Design review of a minibinder against a Bacillaceae cupin

The starting design is a 93-residue helical minibinder that sits against a cupin domain-containing protein from Bacillaceae, mainly through its fourth and fifth helices. All structures and outcomes here are computed, and none comes from an assay.

Target sequence: MENYEISMFRKTRDKGFAKVDFFKDGFTNGFLLNFLPKQMMPEHYHPSSQLFFHVLQGGGTFISDGKQTEIREGTIIHVHGTEKIGFVNANEDTTIYVIRCLIEE

Starting design: NSELYKELLAFLIERVEMYVGDPEIQKLAKTYKEELKNPDNFTKEELKKGIREILSVVEKHGSPDLAHMIKSALKYVENGDEEKLEQYLLAIQ

Predicted complex (target, then binder):
């Protein structure tokens, strides 16, 4: 059994969003996405994967295949690797907990 | 920024090797892994050439998801500044 404290992974960067892994193996990646006000995560794909995003603090605009959804503390977003995803932070610190799972065929 | 360009190309090669068993991609990967060990400066044009070669093979044999990622990487290299490219590389890892 492994346990993690979120506070140890809530690290930010002045020159763009931060991604801080707390777990990574060949199939599963657990990480935090940490945003200062108005930072963003550029649109991208995660091939052969599915992802769960859980907003722990703050909020902003989640983008999937060009569709914009406002998310806030408590929101969970589930996406597949066929979707082009991004995020634009609002005017506060935002922390998003993410699990990425590889989908093998 | 030679280090950033090498890092992006290395990542893309690794991802494609995981999902594409085609001998053409294995040959291409061997070539670029050797080139990436070279201490000489790695240019933006060399990066673009490498990505285009990878995309050509992936479109023939890879999944649509993988092709989309490779196309997006090329677009960021062609249109982005280096800070945006660094953020893109962080996002896809």
């Amino acid at each position: 059994m492994e346990n993690y404290e979120i506070s140890m992974f809530r690290k930010t960067r002045d020159k763009g969003f931060a991604k801080v892994d707390f777990f990574k193996d060949g199939f599963t990646n657990g990480f935090l996405l940490n945003f200062l006000p108005k930072q963003m995560m550029p649109e991208h794909y995660h091939p052969s994967s599915q992802l769960f995003f859980h907003v722990l603090q703050g909020g902003g605009t989640f983008i999937s295949d060009g569709k914009q959804t406002e998310i806030r503390e408590g929101t969970i977003i589930h996406v597949h690797g066929t979707e082009k995803i991004g995020f634009v932070n609002a005017n506060e610190d935002t922390t998003i907990y993410v699990i990425r799972c590889l989908i093998e065929e | 920024n030679s280090e950033l360009y090498k890092e992006l190309l290395a990542f893309l090669i690794e991802r494609v090797e995981m999902y594409v068993g085609d001998p053409e991609i294995q040959k291409l990967a061997k070539t670029y892994k050797e080139e990436l060990k070279n201490p000489d400066n790695f240019t933006k044009e060399e990066l673009k050439k490498g990505i285009r070669e990878i995309l050509s093979v992936v479109e023939k044999h890879g999944s649509p998801d993988l092709a989309h990622m490779i196309k997006s990487a090329l677009k960021y290299v062609e249109n982005g500044d280096e800070e945006k490219l660094e953020q893109y590389l962080l996002a896809i890892q």

Helix 4 follows the target's P42–P47 loop. Helix 5 lies across target G16, F17, P42 and H44, with binder E86 forming a salt bridge to target R13, and helix 1 reaches target P47 and S48. Each mutant is built from the incumbent, the best design so far, and compared with it.

1. Y76M and Q87M replace a tyrosine that meets target P42 and the E43 backbone, and a glutamine that meets target G16, F17 and P42. The mutant is expected to fall short of the starting design in binding. M76 loses hold of the target, and M87 keeps its neighbors but not the hydrogen bond to the F17 backbone. Methionine cannot supply either polar contact, which may explain the cost.

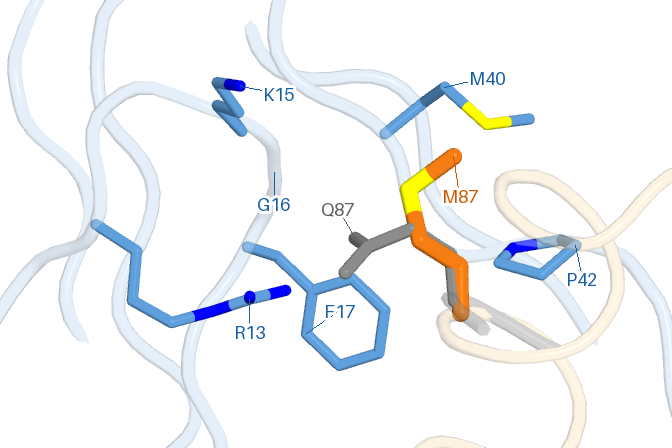
Q87M near target G16, F17 and P42, with the old side chain gray, the new one orange and target residues blue. In every panel, a dashed line is a polar contact in that particular model; only those that persist from model to model count as bonds in the text.

2. M69L, S72R, L90M and Q93E alter residues that respectively rest on target P47, graze Y45 and K84, cover F17 and K19, and bond through the backbone to K19. The predicted effect on binding is strongly unfavorable. R72 bonds to the target's E43 backbone but brings positive charge near target K84, while binder Y76 loses its contacts. Repulsion is one possible cause.

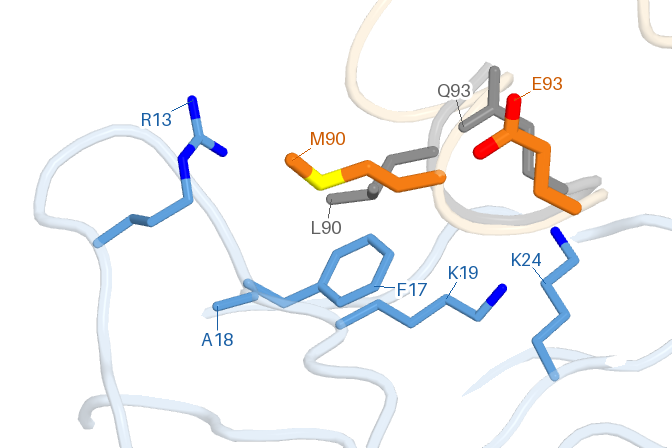
L90M and Q93E near target R13, F17 and K19.

3. M69Y and I92Q replace hydrophobic side chains lying against target P47 and H44. Modelled binding gets much worse. The mutant cannot be placed reliably, so no contacts explain the result, though added bulk at 69 or polarity at 92 could spoil the fit.

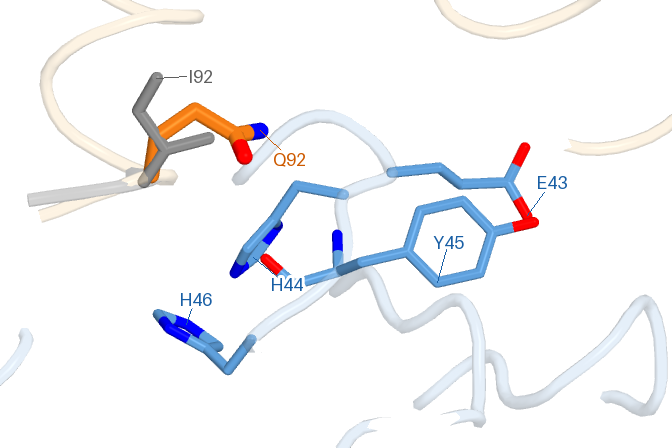
I92Q near target H44, Y45 and H46.

4. D65E, L66N, I92L and Q93N change the residues beside target P47 and T82 (65), the edge of P47 (66), H44 (92) and K19 (93). Relative to the incumbent, this is predicted to be a poorer binder. E65 adds target Y45, and the N93 backbone adds a hydrogen bond to target R100. These gains leave the decline unexplained.

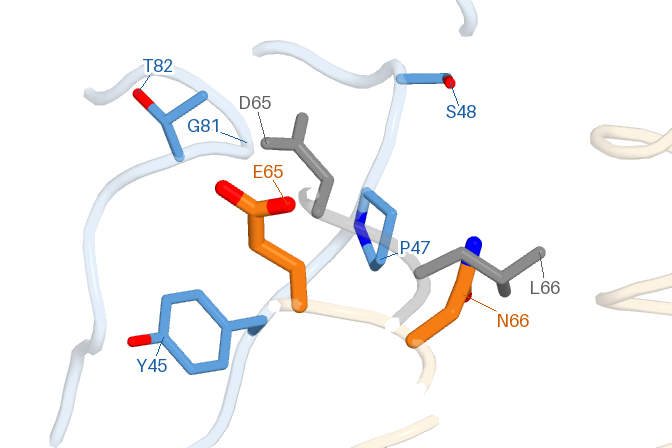
D65E and L66N near target Y45, P47 and T82.

5. H68Y, Y76I, Y88S and A91I affect contacts with target Y45 (68), P42 and E43 (76), and H44 (88 and 91). The A91 backbone also bonds to target H44 and H46. The prediction is a large regression, with no dependable placement. An alanine held so close may leave little room for isoleucine, but two tyrosines are removed at the same time.

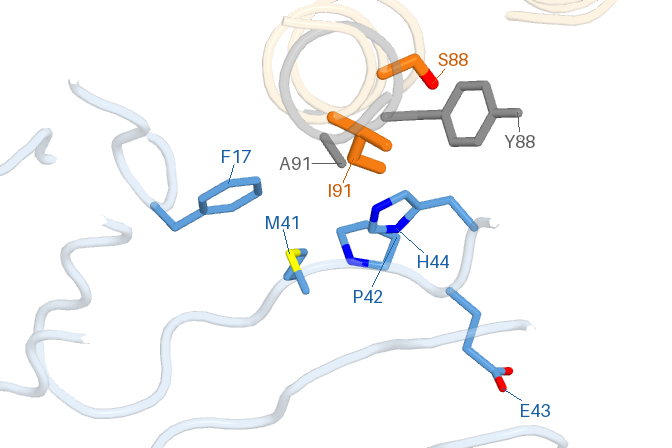
A91I and Y88S near target M41, P42 and H44.

6. E17A, Y19R, D65Q and Q93S replace a glutamate away from the interface and residues touching target S48 (19), P47 and T82 (65), and K19 (93). The mutant is expected to surpass the incumbent in binding, and all four replacements carry forward. R19 hydrogen-bonds to target S48, and Q65 extends to target Y45, although S93 loses the bond to target K19 and binder Y76 disengages. The new hydrogen bond and the removal of acidic charge may help, but neither is isolated.

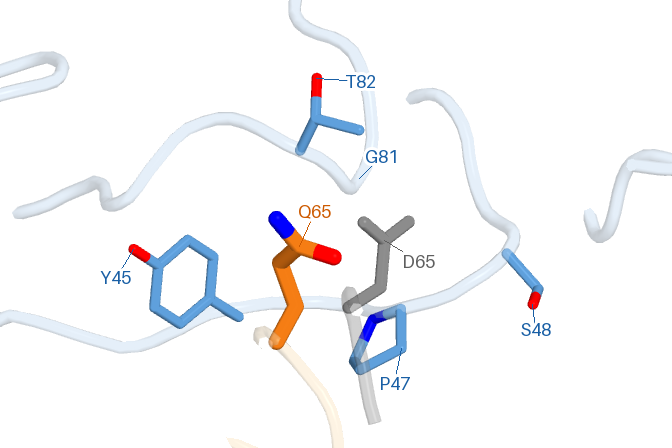
D65Q near target Y45, P47 and T82.

7. L66Q, Y88F, L90F and A91R change residues that rest on target P47, skim P42–H44, cover F17 and nestle against P42 and H44, respectively. The computed effect on binding is very unfavorable. No trustworthy complex emerges. Arginine in the alanine's close quarters is a plausible cause.

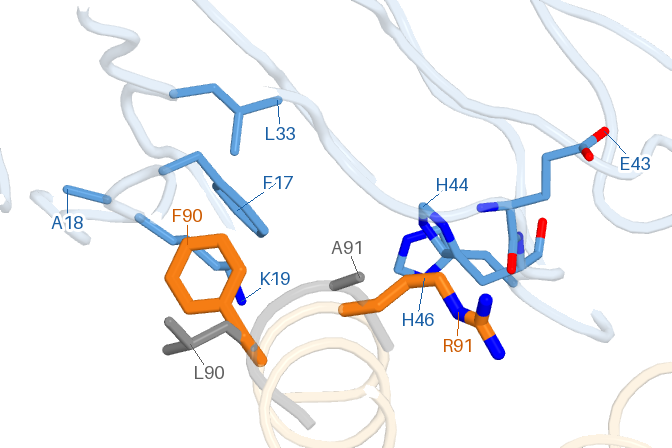
A91R and L90F near target F17, H44 and H46, with the mutant laid onto the earlier design's pose.

8. I92L and S93N replace the isoleucine against target H44 and a terminal serine that only brushes the target around K19 and R100. Predicted binding drops sharply. L92 merely grazes H44, even as the N93 backbone bonds to target R100. The isoleucine's shape may matter, though both mutants with leucine here also carry N93.

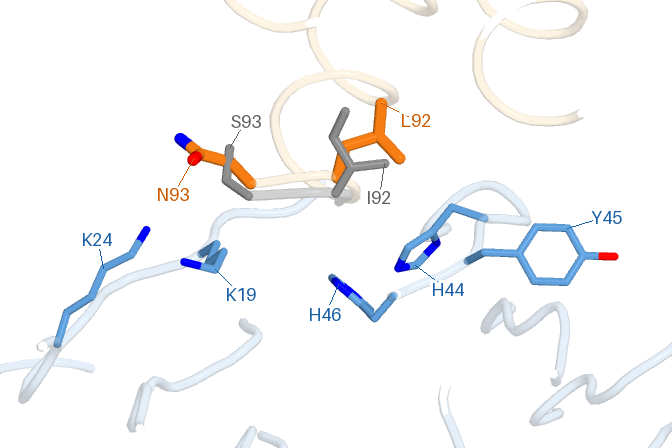
S93N and I92L near target K19, H44 and H46.

9. H68Y and I92Y put tyrosines in place of the residues touching target Y45 and H44. The result is modelled as a much poorer binder than the incumbent. Y68 adds target K84, and Y92 adds contact with target Y45 and a hydrogen bond to its backbone. The contacts do not account for the loss, and a longer list of them need not mean a better fit.

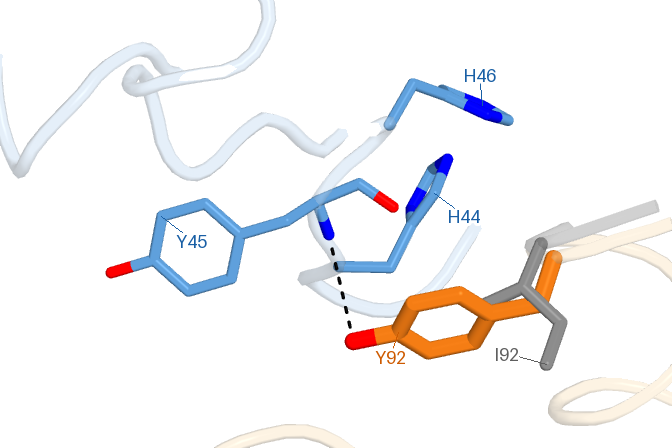
I92Y near target H44, Y45 and H46.

10. R19K and A91K replace the arginine bonded to target S48 and the alanine against target P42 and H44. Predicted binding regresses severely, and the binder's position becomes uncertain. R19K conserves charge, so suspicion falls more on the long, charged side chain at 91, without excluding a cost at 19.

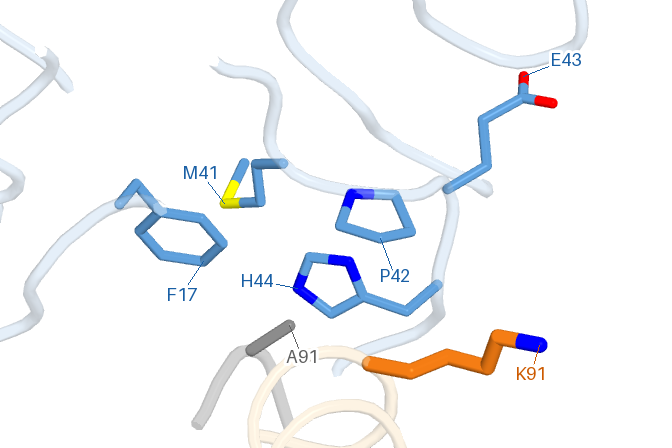
A91K near target M41, P42 and H44.

11. E86Q, Q87E, Y88G and A91R rework helix 5 where it pairs with target R13, meets G16 and F17, skims P42–H44 and bonds to H44 and H46. The mutant is expected to fall far short of the incumbent in binding. It has no reliable docked arrangement. Removing the salt bridge's charge, putting glycine in a helix and enlarging residue 91 could each contribute.

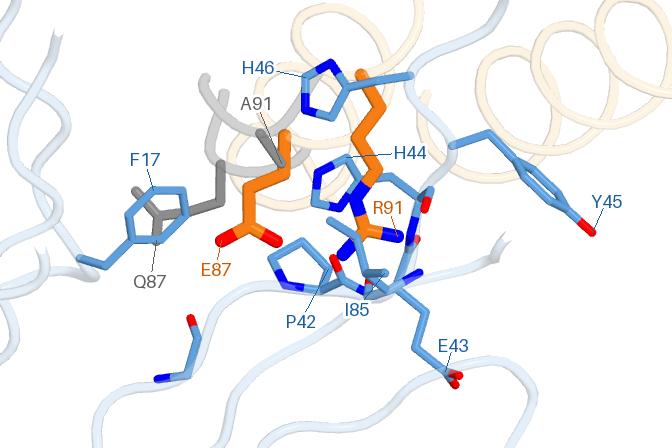
A91R and Q87E near target F17, P42 and H44, with the mutant laid onto the earlier design's pose.

12. Q65W, H68I, L90W and A91N change residues touching target Y45, P47 and T82 (65), Y45 (68), F17 (90), and P42 and H44 (91). The effect on predicted binding is heavily unfavorable. The complex is too uncertain to read, but two tryptophans and a larger residue 91 may crowd the interface.

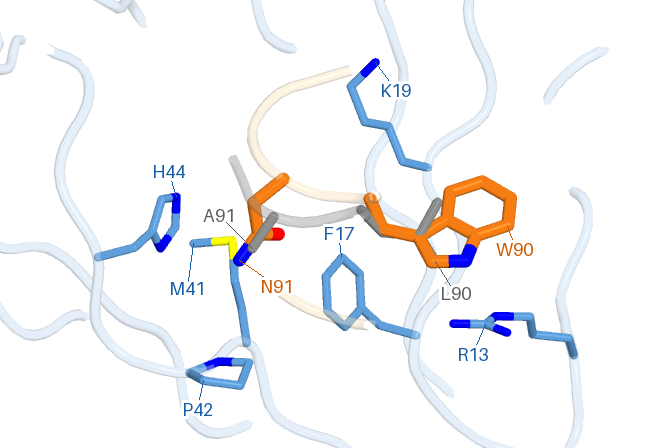
A91N and L90W near target F17, P42 and H44.

13. H68N and S72L replace the histidine against target Y45 and a serine with no persistent target contact. Modelled binding gets better, and this mutant becomes the incumbent. N68 keeps Y45, while L72 settles against target H44, Y45 and K84. Binder Q65 shifts from target Y45 to G81, E105 and the S48 backbone, and A91 gives up target P42 and its bond to H44. Leucine probably fills a space that serine leaves open, though the replacements are only tested together.

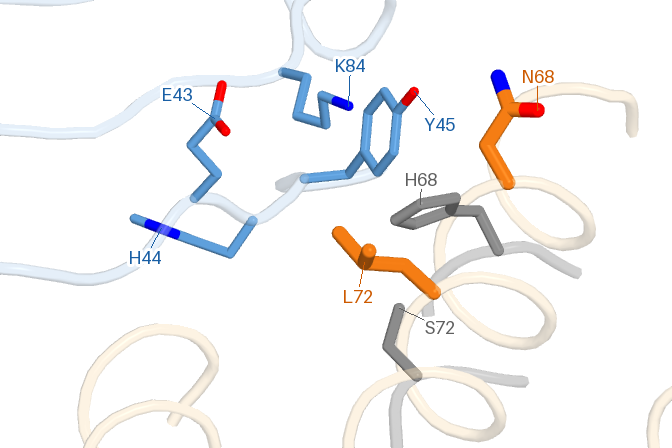
S72L and H68N near target H44, Y45 and K84.

14. A10G, M69K, E83D and L90I alter an alanine off the interface, the methionine on target P47, a glutamate grazing target K15 and the leucine spanning target F17, A18 and K19. The mutant is predicted to be a poorer binder than the incumbent. K69 keeps P47, I90 keeps only F17, and binder R19 loses its hydrogen bond to target S48. Glycine may loosen helix 1, which carries R19.

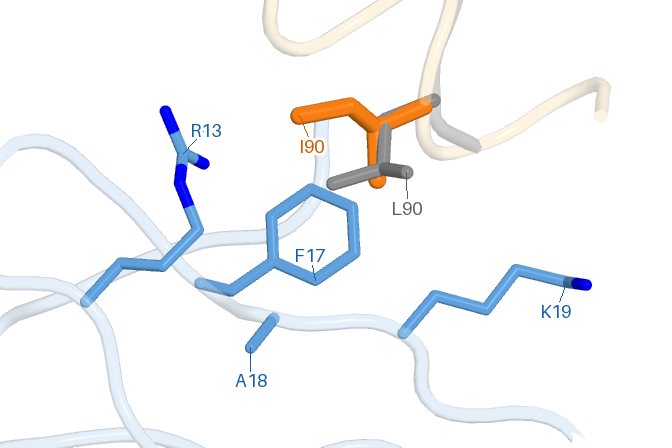
L90I near target F17, A18 and K19.

15. R19K, L72V, Q87R and S93A change residues engaging target P47 and S48 (19), H44, Y45 and K84 (72), G16, F17 and P42 (87), and R100 (93). The computed result is a large step back in binding. Binder K19 gains a salt bridge to target E105, but V72 no longer reaches the target and R87 retains only P42. Valine appears too short, and arginine may suit the neighborhood of target R13 and K15 poorly.

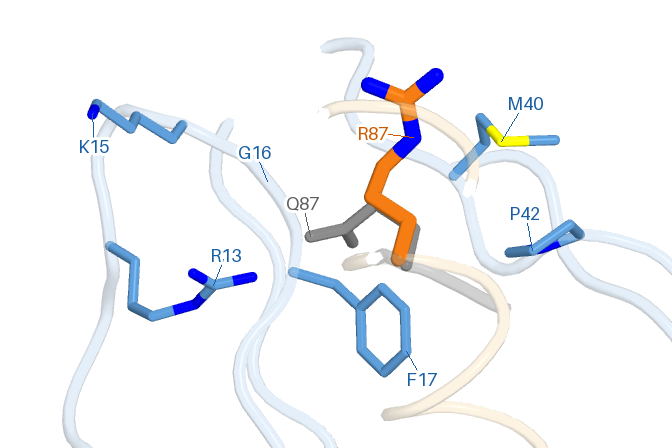
Q87R near target G16, F17 and P42.

16. R19H, Y76P, E86L and A91V replace residues contacting target P47 and S48 (19), P42 and E43 (76), R13 (86), and M41 and H44 (91). The mutant is expected to bind far less well than the incumbent. V91 is accommodated and adds target F17 and P42, but H19 and L86 make only glancing contact and P76 makes none that lasts. The lost polar contacts and a proline within helix 4 are likely liabilities.

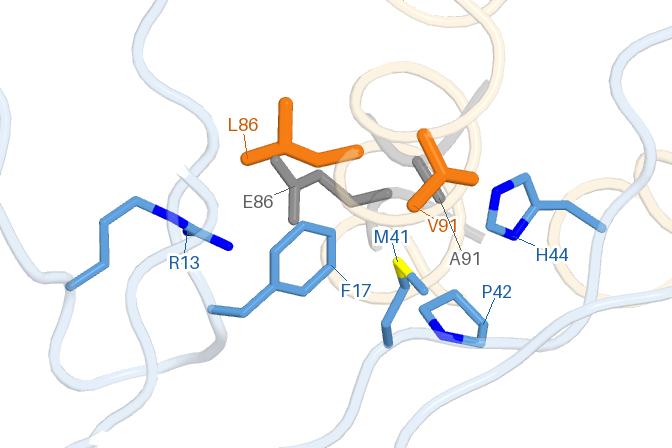
A91V and E86L near target R13, F17, P42 and H44.

17. Q65M and Q87I replace one glutamine that touches target P47, G81, T82 and E105 and bonds to the S48 backbone, and another against target G16, F17 and P42. The predicted effect on binding is markedly unfavorable. M65 loses G81, E105 and the hydrogen bond, and I87 loses G16. Binder N68 and L72 also leave target Y45, suggesting that the amide at 65 helps seat helix 4.

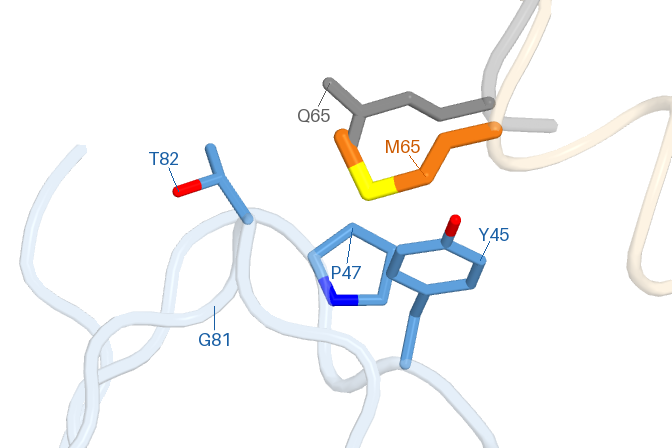
Q65M near target Y45, P47, G81 and T82, with the old binder laid onto the new pose.

18. H61D, S63K, K84I and L90I change a histidine clear of the target, a serine bonded to target E105, a lysine on target P42 and the leucine over target F17, A18 and K19. Predicted binding stays about where it was, and the incumbent is kept. K63 loses the bond, I84 just brushes P42 and I90 retains only F17. The lost contacts seem to be peripheral.

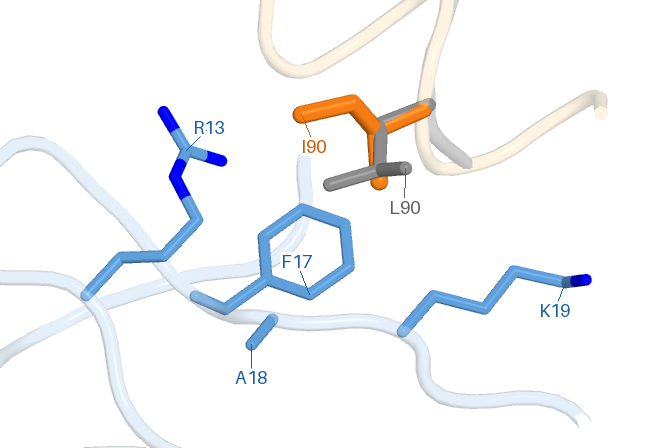
L90I near target F17, A18 and K19.

19. G50A, M69K, K84I and L90I alter a glycine off the interface and the residues on target P47 (69), P42 (84) and F17–K19 (90). The mutant is modelled as a roughly equivalent binder and is not adopted. K69 still lies against P47, probably through its aliphatic stem, and I90 keeps F17. Since mutant 14 shares M69K and L90I, its decline more likely involves A10G or E83D.

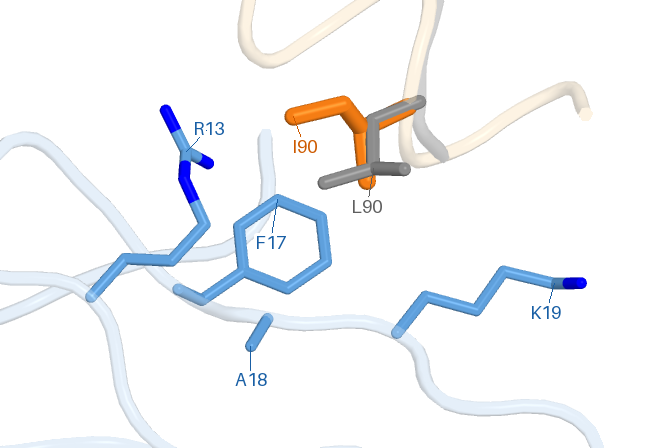
L90I beside target R13, F17, A18 and K19.

The best design overall is mutant 13, which carries E17A, Y19R, D65Q, H68N, S72L and Q93S. It is predicted to bind far better than the starting design, and its interface is modelled with confidence.

Final design: NSELYKELLAFLIERVAMRVGDPEIQKLAKTYKEELKNPDNFTKEELKKGIREILSVVEKHGSPQLANMIKLALKYVENGDEEKLEQYLLAIS

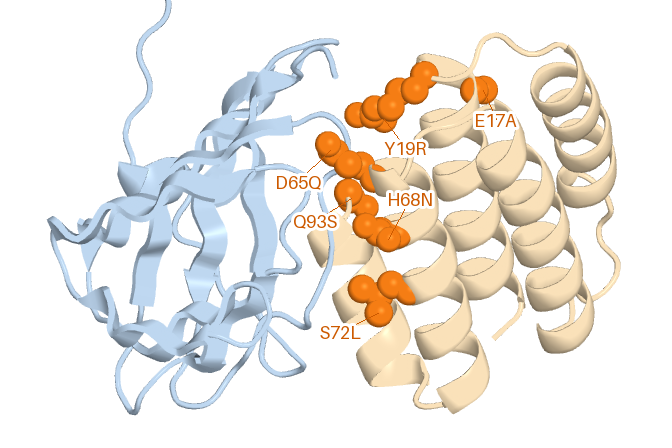
The final complex, with the target pale blue, the binder pale orange and side chains that differ from the start as orange spheres.

The predictions favor a binder that fits closely along the target's M41–S48 loop while covering F17. On helix 4, they favor glutamine at 65 to bond to the target's S48 backbone, asparagine at 68 with leucine at 72 against target Y45, and tyrosine at 76 by target P42 and E43. Position 69 suits a long, flexible side chain over target P47. On helix 1, arginine at 19 supplies hydrogen bonds to target P47 and S48.

On helix 5, the favored residues are glutamate at 86 opposite target R13, glutamine at 87 over target G16 and F17, leucine or isoleucine at 90, and tyrosine at 88, alanine at 91 and isoleucine at 92 around target H44. Every mutant that changes 87, 91 or 92 is predicted to bind worse, although none changes that position alone. Binder positions 63 and 84 appear more tolerant.

The predictions argue against enlarging 91, shortening 72 or making it positive beside target K84, trading the interface glutamines for hydrophobic residues, and introducing glycine or proline into the helices.